# Shaping a minibinder for a DUF397 domain-containing protein

The target is a DUF397 domain-containing protein.

Target sequence: MHHPIRNGIPSRNLGARGWTKPWSDDAGGACVEVKKLADGRVAVRQSTDPDGPALVFTPHEMTSFVTGVKAGDADFLL

Starting minibinder: SKKVKKIMEIMARIAEDPSMTREEAMKAFKEIMKLLNSDSDEDEEERRRLRSKMLMLMMAYMAGNREALLIVLES

Structure prediction before any mutation:
């Protein structure tokens, strides 16, 4: 099933609603937003460029990311 | 600037060096963070963009999505 949503899609094409900031704004410098898409994929964009390209991750890729976070691989952000 | 150039060089290595281990990549992300958090920066907007870029690169790396690594590097 080919879907028009792909890596690099302009963020405005994913709509303005549903974007959250899972990390505190400016507390360590990261400023990204994430949105769960209807098909279970996750979009990620820069807060400072909300019309720029979004990354689009499959559920499997998000599992890999979450597993890494649980292993402490993102702790340098704290 | 020299700091920005160094940060971009490290990011490129993370995205493009197939021999880099996961532990080496995590150390590289830590170095980028240290550079971004070092003293005053004339361009706060550029620093915020680089921090977001680094986080998105890390997310792409941990997700195992090489296409996303290249998109982040180029953005």
């Amino acid at each position: 099933m080919h879907h028009p949503i792909r890596n690099g899609i302009p963020s405005r094409n994913l709509g303005a609603r549903g974007w959250t900031k899972p990390w505190s704004d400016d507390a360590g410098g990261a400023c990204v937003e994430v949105k769960k898409l209807a098909d279970g994929r996750v979009a990620v964009r820069q807060s400072t460029d909300p019309d720029g390209p979004a990354l689009v991750f499959t559920p499997h890729e998000m599992t890999s990311f979450v597993t890494g976070v649980k292993a402490g691989d993102a702790d340098f952000l704290l | 600037s020299k700091k920005v150039k160094k940060i971009m060089e490290i990011m490129a290595r993370i995205a493009e060096d197939p021999s880099m281990t996961r532990e080496e990549a995590m150390k590289a992300f830590k170095e980028i963070m240290k550079l971004l958090n070092s003293d005053s920066d004339e361009d706060e907007e550029e620093r915020r963009r680089l921090r977001s870029k680094m986080l998105m690169l890390m997310m792409a790396y941990m997700a195992g999505n090489r296409e996303a690594l290249l998109i982040v590097l180029e953005s």

All the structures and outcomes here come from computation, and none has been measured in an experiment.

## Along the binder's helix 3

The first step sets R48F against the starting design, and its predicted binding is indistinguishable. The binder's arginine only grazes the target's loop at G29 and C31, while the phenylalanine rests on A30 in the same loop. The new contact brings no clear benefit, so the arginine stays.

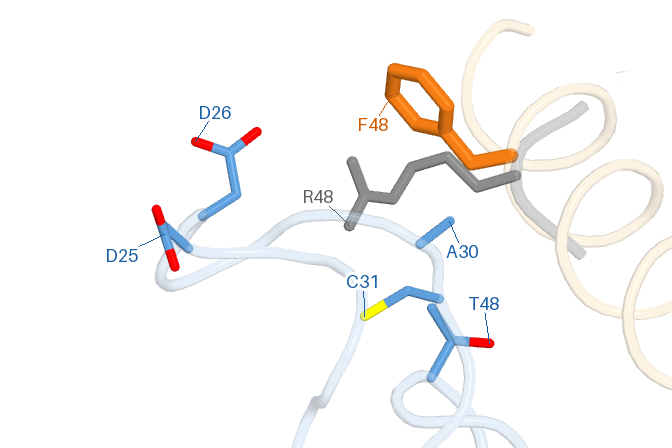
R48F near target residues A30 and C31, with the old side chain in gray, the new one in orange and the target's residues in blue. Each close-up shows one of several predicted models, with close polar atoms joined by dashes; the text counts only contacts that most of the models share.

M58A leaves the modelled complex about as stable as before. The methionine lies against the target's F65 and F76, and the alanine reaches only F76. Elsewhere, the binder's M62 picks up the target's A74. A long side chain seems dispensable here, but shortening it offers no advantage, and M58 is kept.

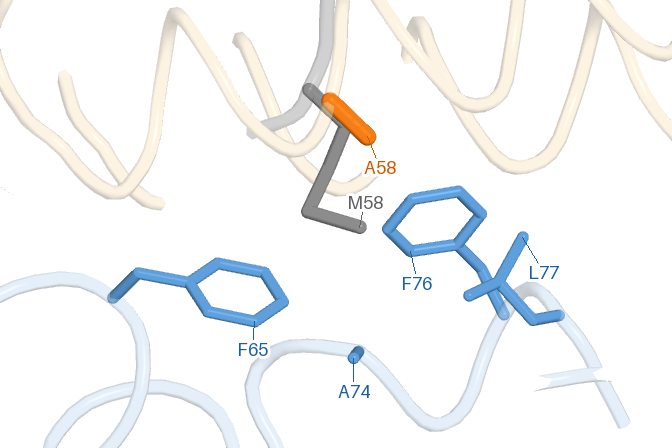
M58A with target residues F65, A74, F76 and L77.

With M56L, the predicted strength of binding holds about steady. The methionine stretches across the target's strands, touching V32, V44, R45, Q46 and L55. Leucine gives up V44 and R45, and the binder's A60 slips off the target's F57. Staying hydrophobic may be enough at this position, though the substitution is not adopted.

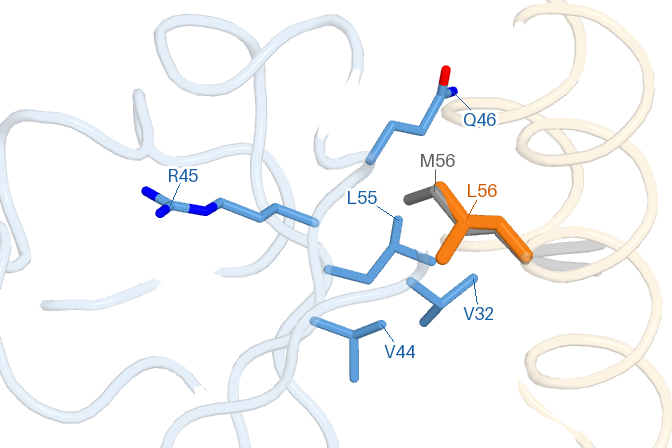
M56L with target residues V32, V44, R45, Q46 and L55.

M59E, compared with the best design so far, is predicted to bind far more weakly. The methionine sits among the target's W23, V44 and F65, all large or hydrophobic side chains. Glutamate still reaches V44 and F65 but loses W23. The likely problem is that its charge has to give up water to enter a greasy site, with no partner to compensate. M59 remains.

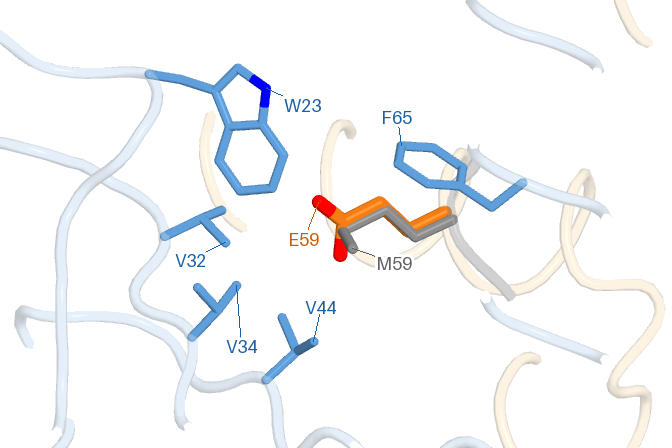
M59E with target residues W23, V32, V34, V44 and F65.

## The ends of helix 3

When R49Y+S52T is set against the best design so far, its predicted binding is superior. The binder's R49 hardly reaches the target's Q46 and T48, whereas tyrosine lies against A30 and Q46 and forms a backbone hydrogen bond with Q46. At binder position 52, serine touches Q46 and hydrogen bonds to the backbone of the target's C31. Threonine bonds to the backbone of A30 and nestles against C31, V32 and Q46, while the binder's M56 lets go of V32.

Threonine keeps a hydroxyl and adds a methyl group, which plausibly suits a spot offering both backbone and nonpolar surface. The substitutions arrive together, so neither can take the credit alone. Both are carried forward.

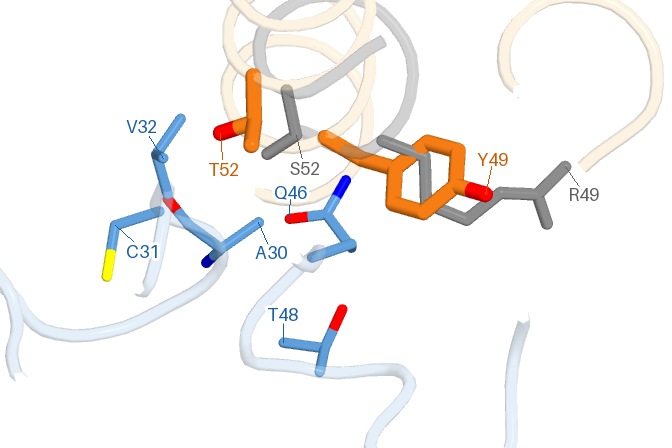
R49Y+S52T with target residues A30, C31, V32, Q46 and T48.

R48Y+A63H is predicted to destabilize the complex severely. Beforehand, the binder's R48 skims the target's G28, G29 and A30, and its A63 fits against the target's F57 and E61. The variant cannot be placed on the target with confidence, so there are no reliable new contacts to read. Since an aromatic ring was tolerated at position 48, crowding by the histidine is a reasonable suspicion, though unproven. The pair is dropped.

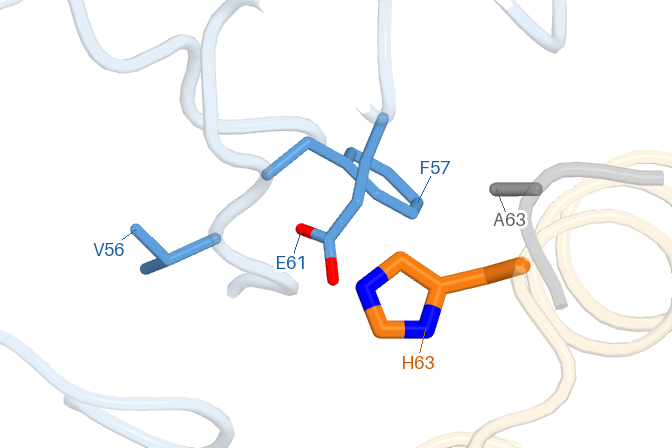
A63H with target residues V56, F57 and E61.

## Helix 4 and the target's L55 and F57

For V72F, predicted binding falls sharply. Both valine and phenylalanine touch the target's L55, but with the ring in place the binder's A68 loses the target's F57, and its I71 loses G8 and P53. The larger side chain may act as a wedge, lifting its neighbours on helix 4 off the surface. V72 stays.

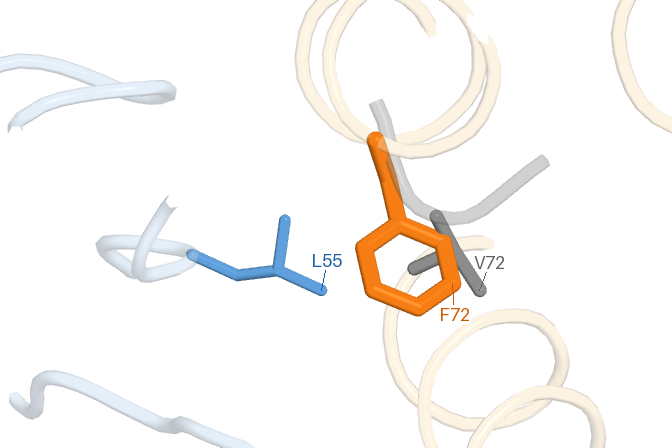
V72F with target residue L55.

A68L comes out weaker than the best design so far in the prediction. Alanine touches the target's F57, and leucine extends to N7 and L55 as well. The binder's M59 also gains F57. However, the binder's N65, in the loop before helix 4, loses its hydrogen bond to the target's N7 and its contact with F57. The extra bulk appears to disturb that loop, and the alanine is retained.

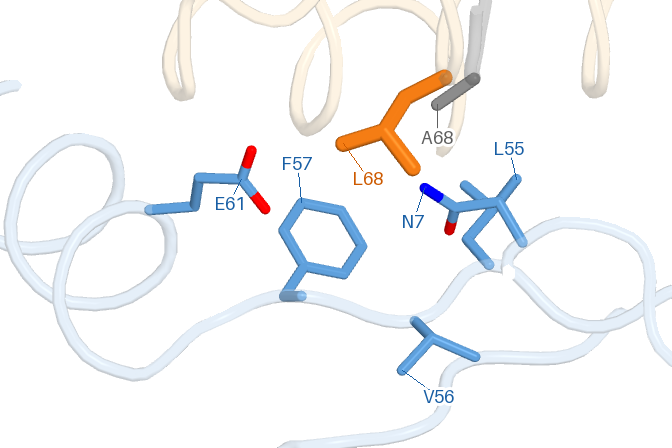
A68L with target residues N7, L55, V56, F57 and E61.

Measured up in the model against the best design so far, A60V+E67D shows inferior predicted binding. Valine meets the target's F57 just as alanine does, while the shorter aspartate nearly loses the contact that E67 makes with the target's N7. The binder's N65 trades its hydrogen bond to the target's E61 for one to the V56 backbone. The binder's A68 and S75 also come away from the target's F57 and P53, respectively. Either substitution could be behind this shift, and neither is kept.

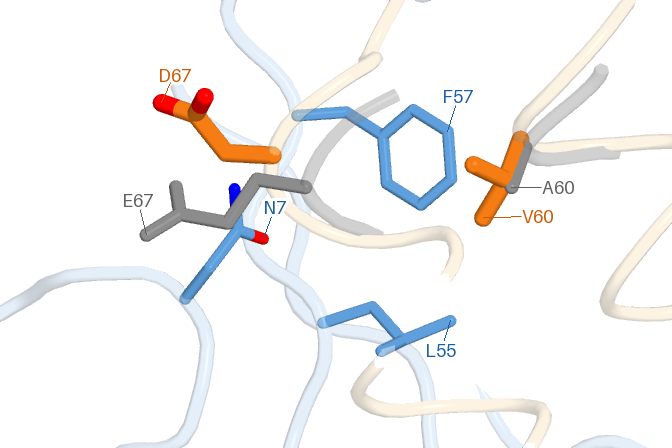
A60V+E67D with target residues N7, L55 and F57.

## Helix 3 and the target's helical surface

R48P+A63K greatly destabilizes the predicted complex. Like the arginine, proline makes only glancing contact with the target's loop around A30. Lysine keeps the alanine's contacts with the target's F57 and E61, and adds a salt bridge to E61 and hydrogen bonds to N7 and the V56 backbone. The binder's M54 and M59 gain the target's L77 and F57, respectively, but its M62 loses G68 and V69, and its N65 no longer bonds to N7.

Attractive new contacts do not guarantee a better design. Proline may strain helix 3, lysine may be too large for its site, or both. The pair is set aside.

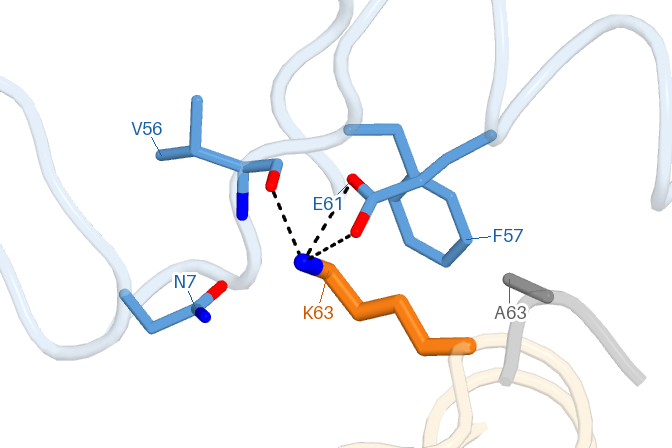
A63K with target residues N7, V56, F57 and E61.

With M62L, the predicted strength of binding grows. The methionine spreads over the target's F65, G68, V69, D73 and A74, while leucine touches only F65, so the contacts alone do not explain the gain. Leucine is hydrophobic, favors helices and has less flexibility to lose on binding, any of which might help. It joins Y49 and T52 in the best design so far.

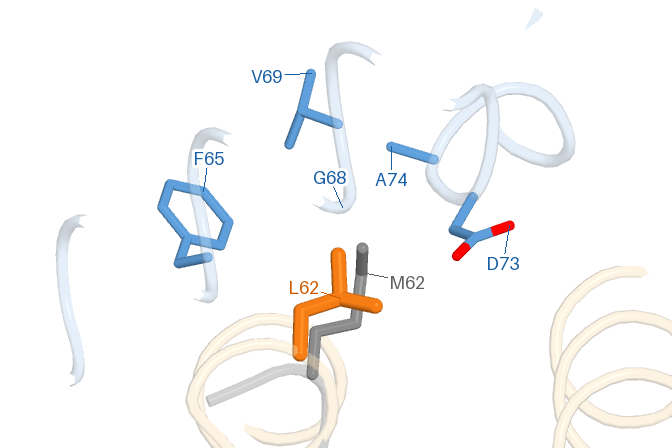
M62L with target residues F65, G68, V69, D73 and A74.

L62E is predicted to be far weaker than this updated design. Glutamate keeps the contact with the target's F65 but brings its negative charge close to the target's D73. Repulsion, along with the cost of placing a charge against an aromatic ring, probably accounts for the drop. Leucine stays.

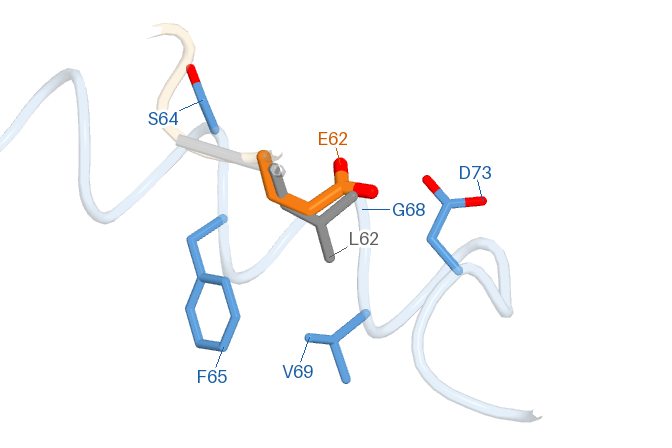
L62E with target residues S64, F65, G68, V69 and D73.

The binder's L55M is set against the best design so far, and the two are indistinguishable in predicted binding. Leucine spans the target's V32 and L77, while methionine holds only L77. A nonpolar replacement seems able to give up V32 at little cost. With nothing gained, the leucine is kept.

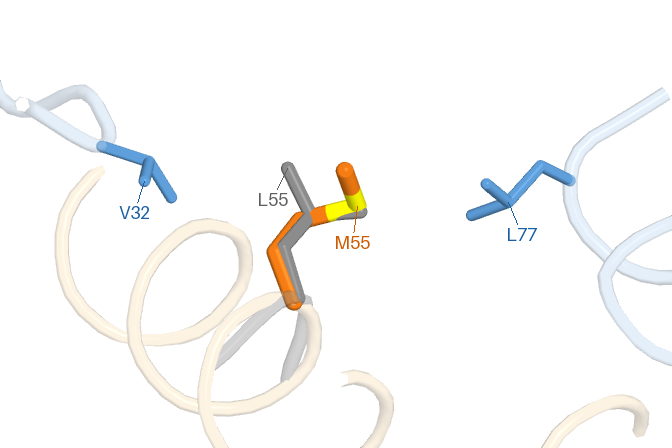
The binder's L55M with target residues V32 and L77.

## Across helices 2, 3 and 4

M26Y+E67N destabilizes the modelled complex. On helix 2, tyrosine preserves the methionine's contact with the target's D73 and adds F76. On helix 4, asparagine only brushes the target's N7, which the glutamate rests against. This echoes the earlier aspartate and hints that reach is useful at binder position 67, but the tyrosine could equally be responsible. Both are left behind.

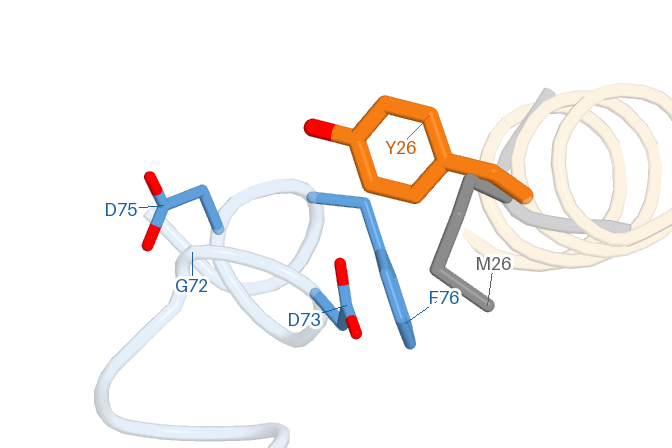
M26Y with target residues G72, D73, D75 and F76.

For the binder's L55R+E67L, predicted binding shrinks drastically. Arginine keeps the target's L77 and loses V32, and leucine at position 67 still touches the target's N7. Methionine lost V32 without harm, so that contact is an unlikely explanation. Putting a charge into hydrophobic surroundings is a more plausible one, although removing the glutamate may also contribute. Neither substitution is adopted.

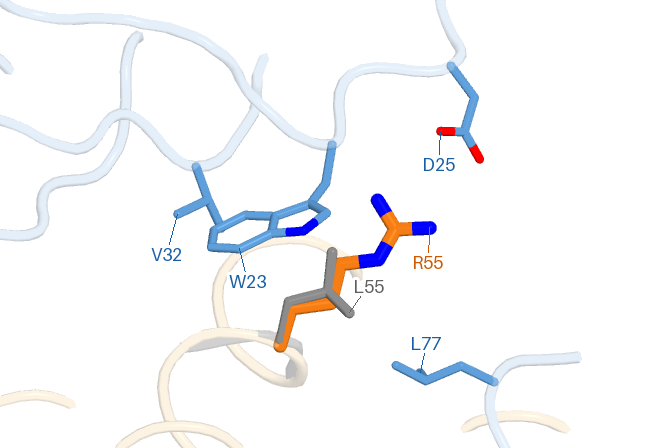
The binder's L55R with target residues W23, D25, V32 and L77.

R48E+I71F is weaker than the best design so far, according to the prediction. In that design, the binder's R48 hydrogen bonds to the backbone of the target's G28. Glutamate cannot donate such a bond and just skirts G29 and A30. Phenylalanine meets the same target residues as isoleucine, namely N7, G8, P53 and L55, while the binder's N65 loses its hydrogen bond to N7. The cost could come from either site, and the pair is discarded.

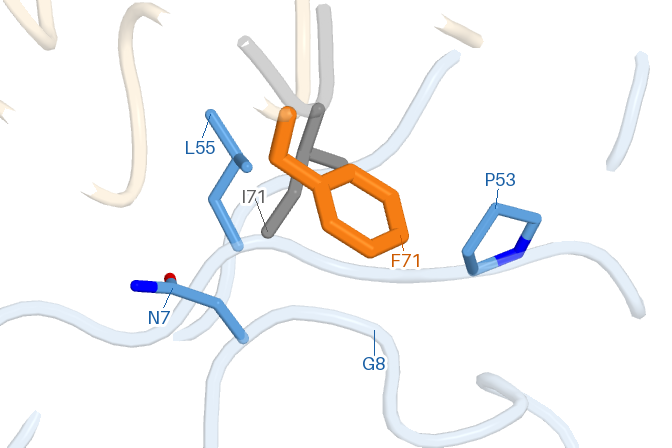
I71F with target residues N7, G8, P53 and L55.

Set against the best design so far, A68V+V72T has far inferior predicted binding. The direct partners are unchanged: the target's L55 and F57 for binder position 68, and the target's L55 for position 72. Yet the binder's N65 loses both its hydrogen bond to the target's N7 and its contact with F57, as it did with A68L. Farther off, the binder's Y49 loses its backbone bond to the target's Q46. Added bulk at 68 may again disturb the loop, and threonine's hydroxyl may sit poorly against a leucine. The pair is not kept.

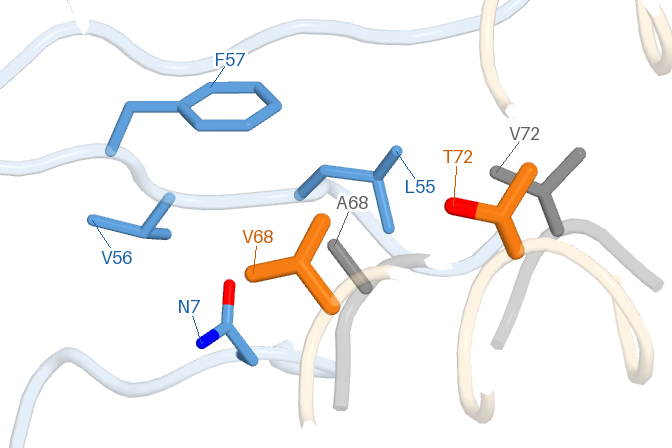
A68V+V72T with target residues N7, L55, V56 and F57.

## The whole interface

The best design overall carries R49Y+S52T+M62L. It is predicted to bind far better than the starting design, with a confidently modelled interface.

Final sequence: SKKVKKIMEIMARIAEDPSMTREEAMKAFKEIMKLLNSDSDEDEEERRYLRTKMLMLMMAYLAGNREALLIVLES

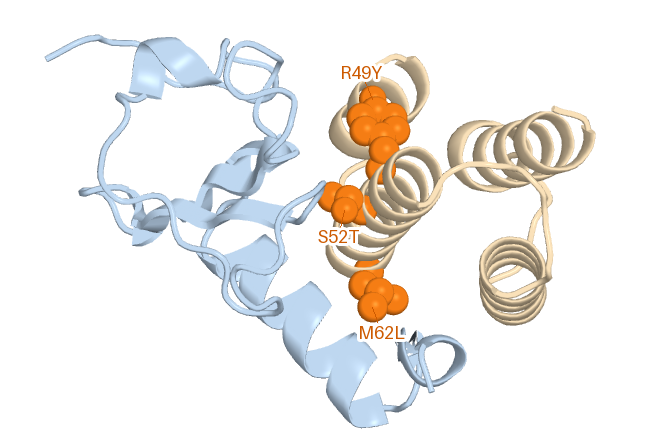
The final complex, with the target in pale blue, the binder in pale orange and the side chains that differ from the start as orange spheres.

The predictions favor a hydrophobic face on the binder's helix 3. That means methionine at 59 against the target's W23, V44 and F65, leucine at 62 against F65, and leucine or methionine at 55 against L77. Positions 56 and 58 tolerate the smaller nonpolar residues tried. Near the start of the helix, the favored pairing is Y49 with T52, combining close packing with backbone hydrogen bonds around the target's A30, C31 and Q46. Helix 2 adds an untested salt bridge from the binder's R22 to the target's D73, and lays the binder's F29 and M33 against the target's F76.

Around the target's L55 and F57, the predictions favor a compact fit: A68 and V72 on the binder and, on the weaker evidence of paired substitutions, A60, A63 and I71. They also lean toward keeping the binder's E67 against the target's N7, with the binder's N65 free to hydrogen bond to N7 and E61. What they disfavor most clearly is negative charge at binder positions 59 and 62 and added bulk at 68 and 72, with charge at 55 a probable liability too.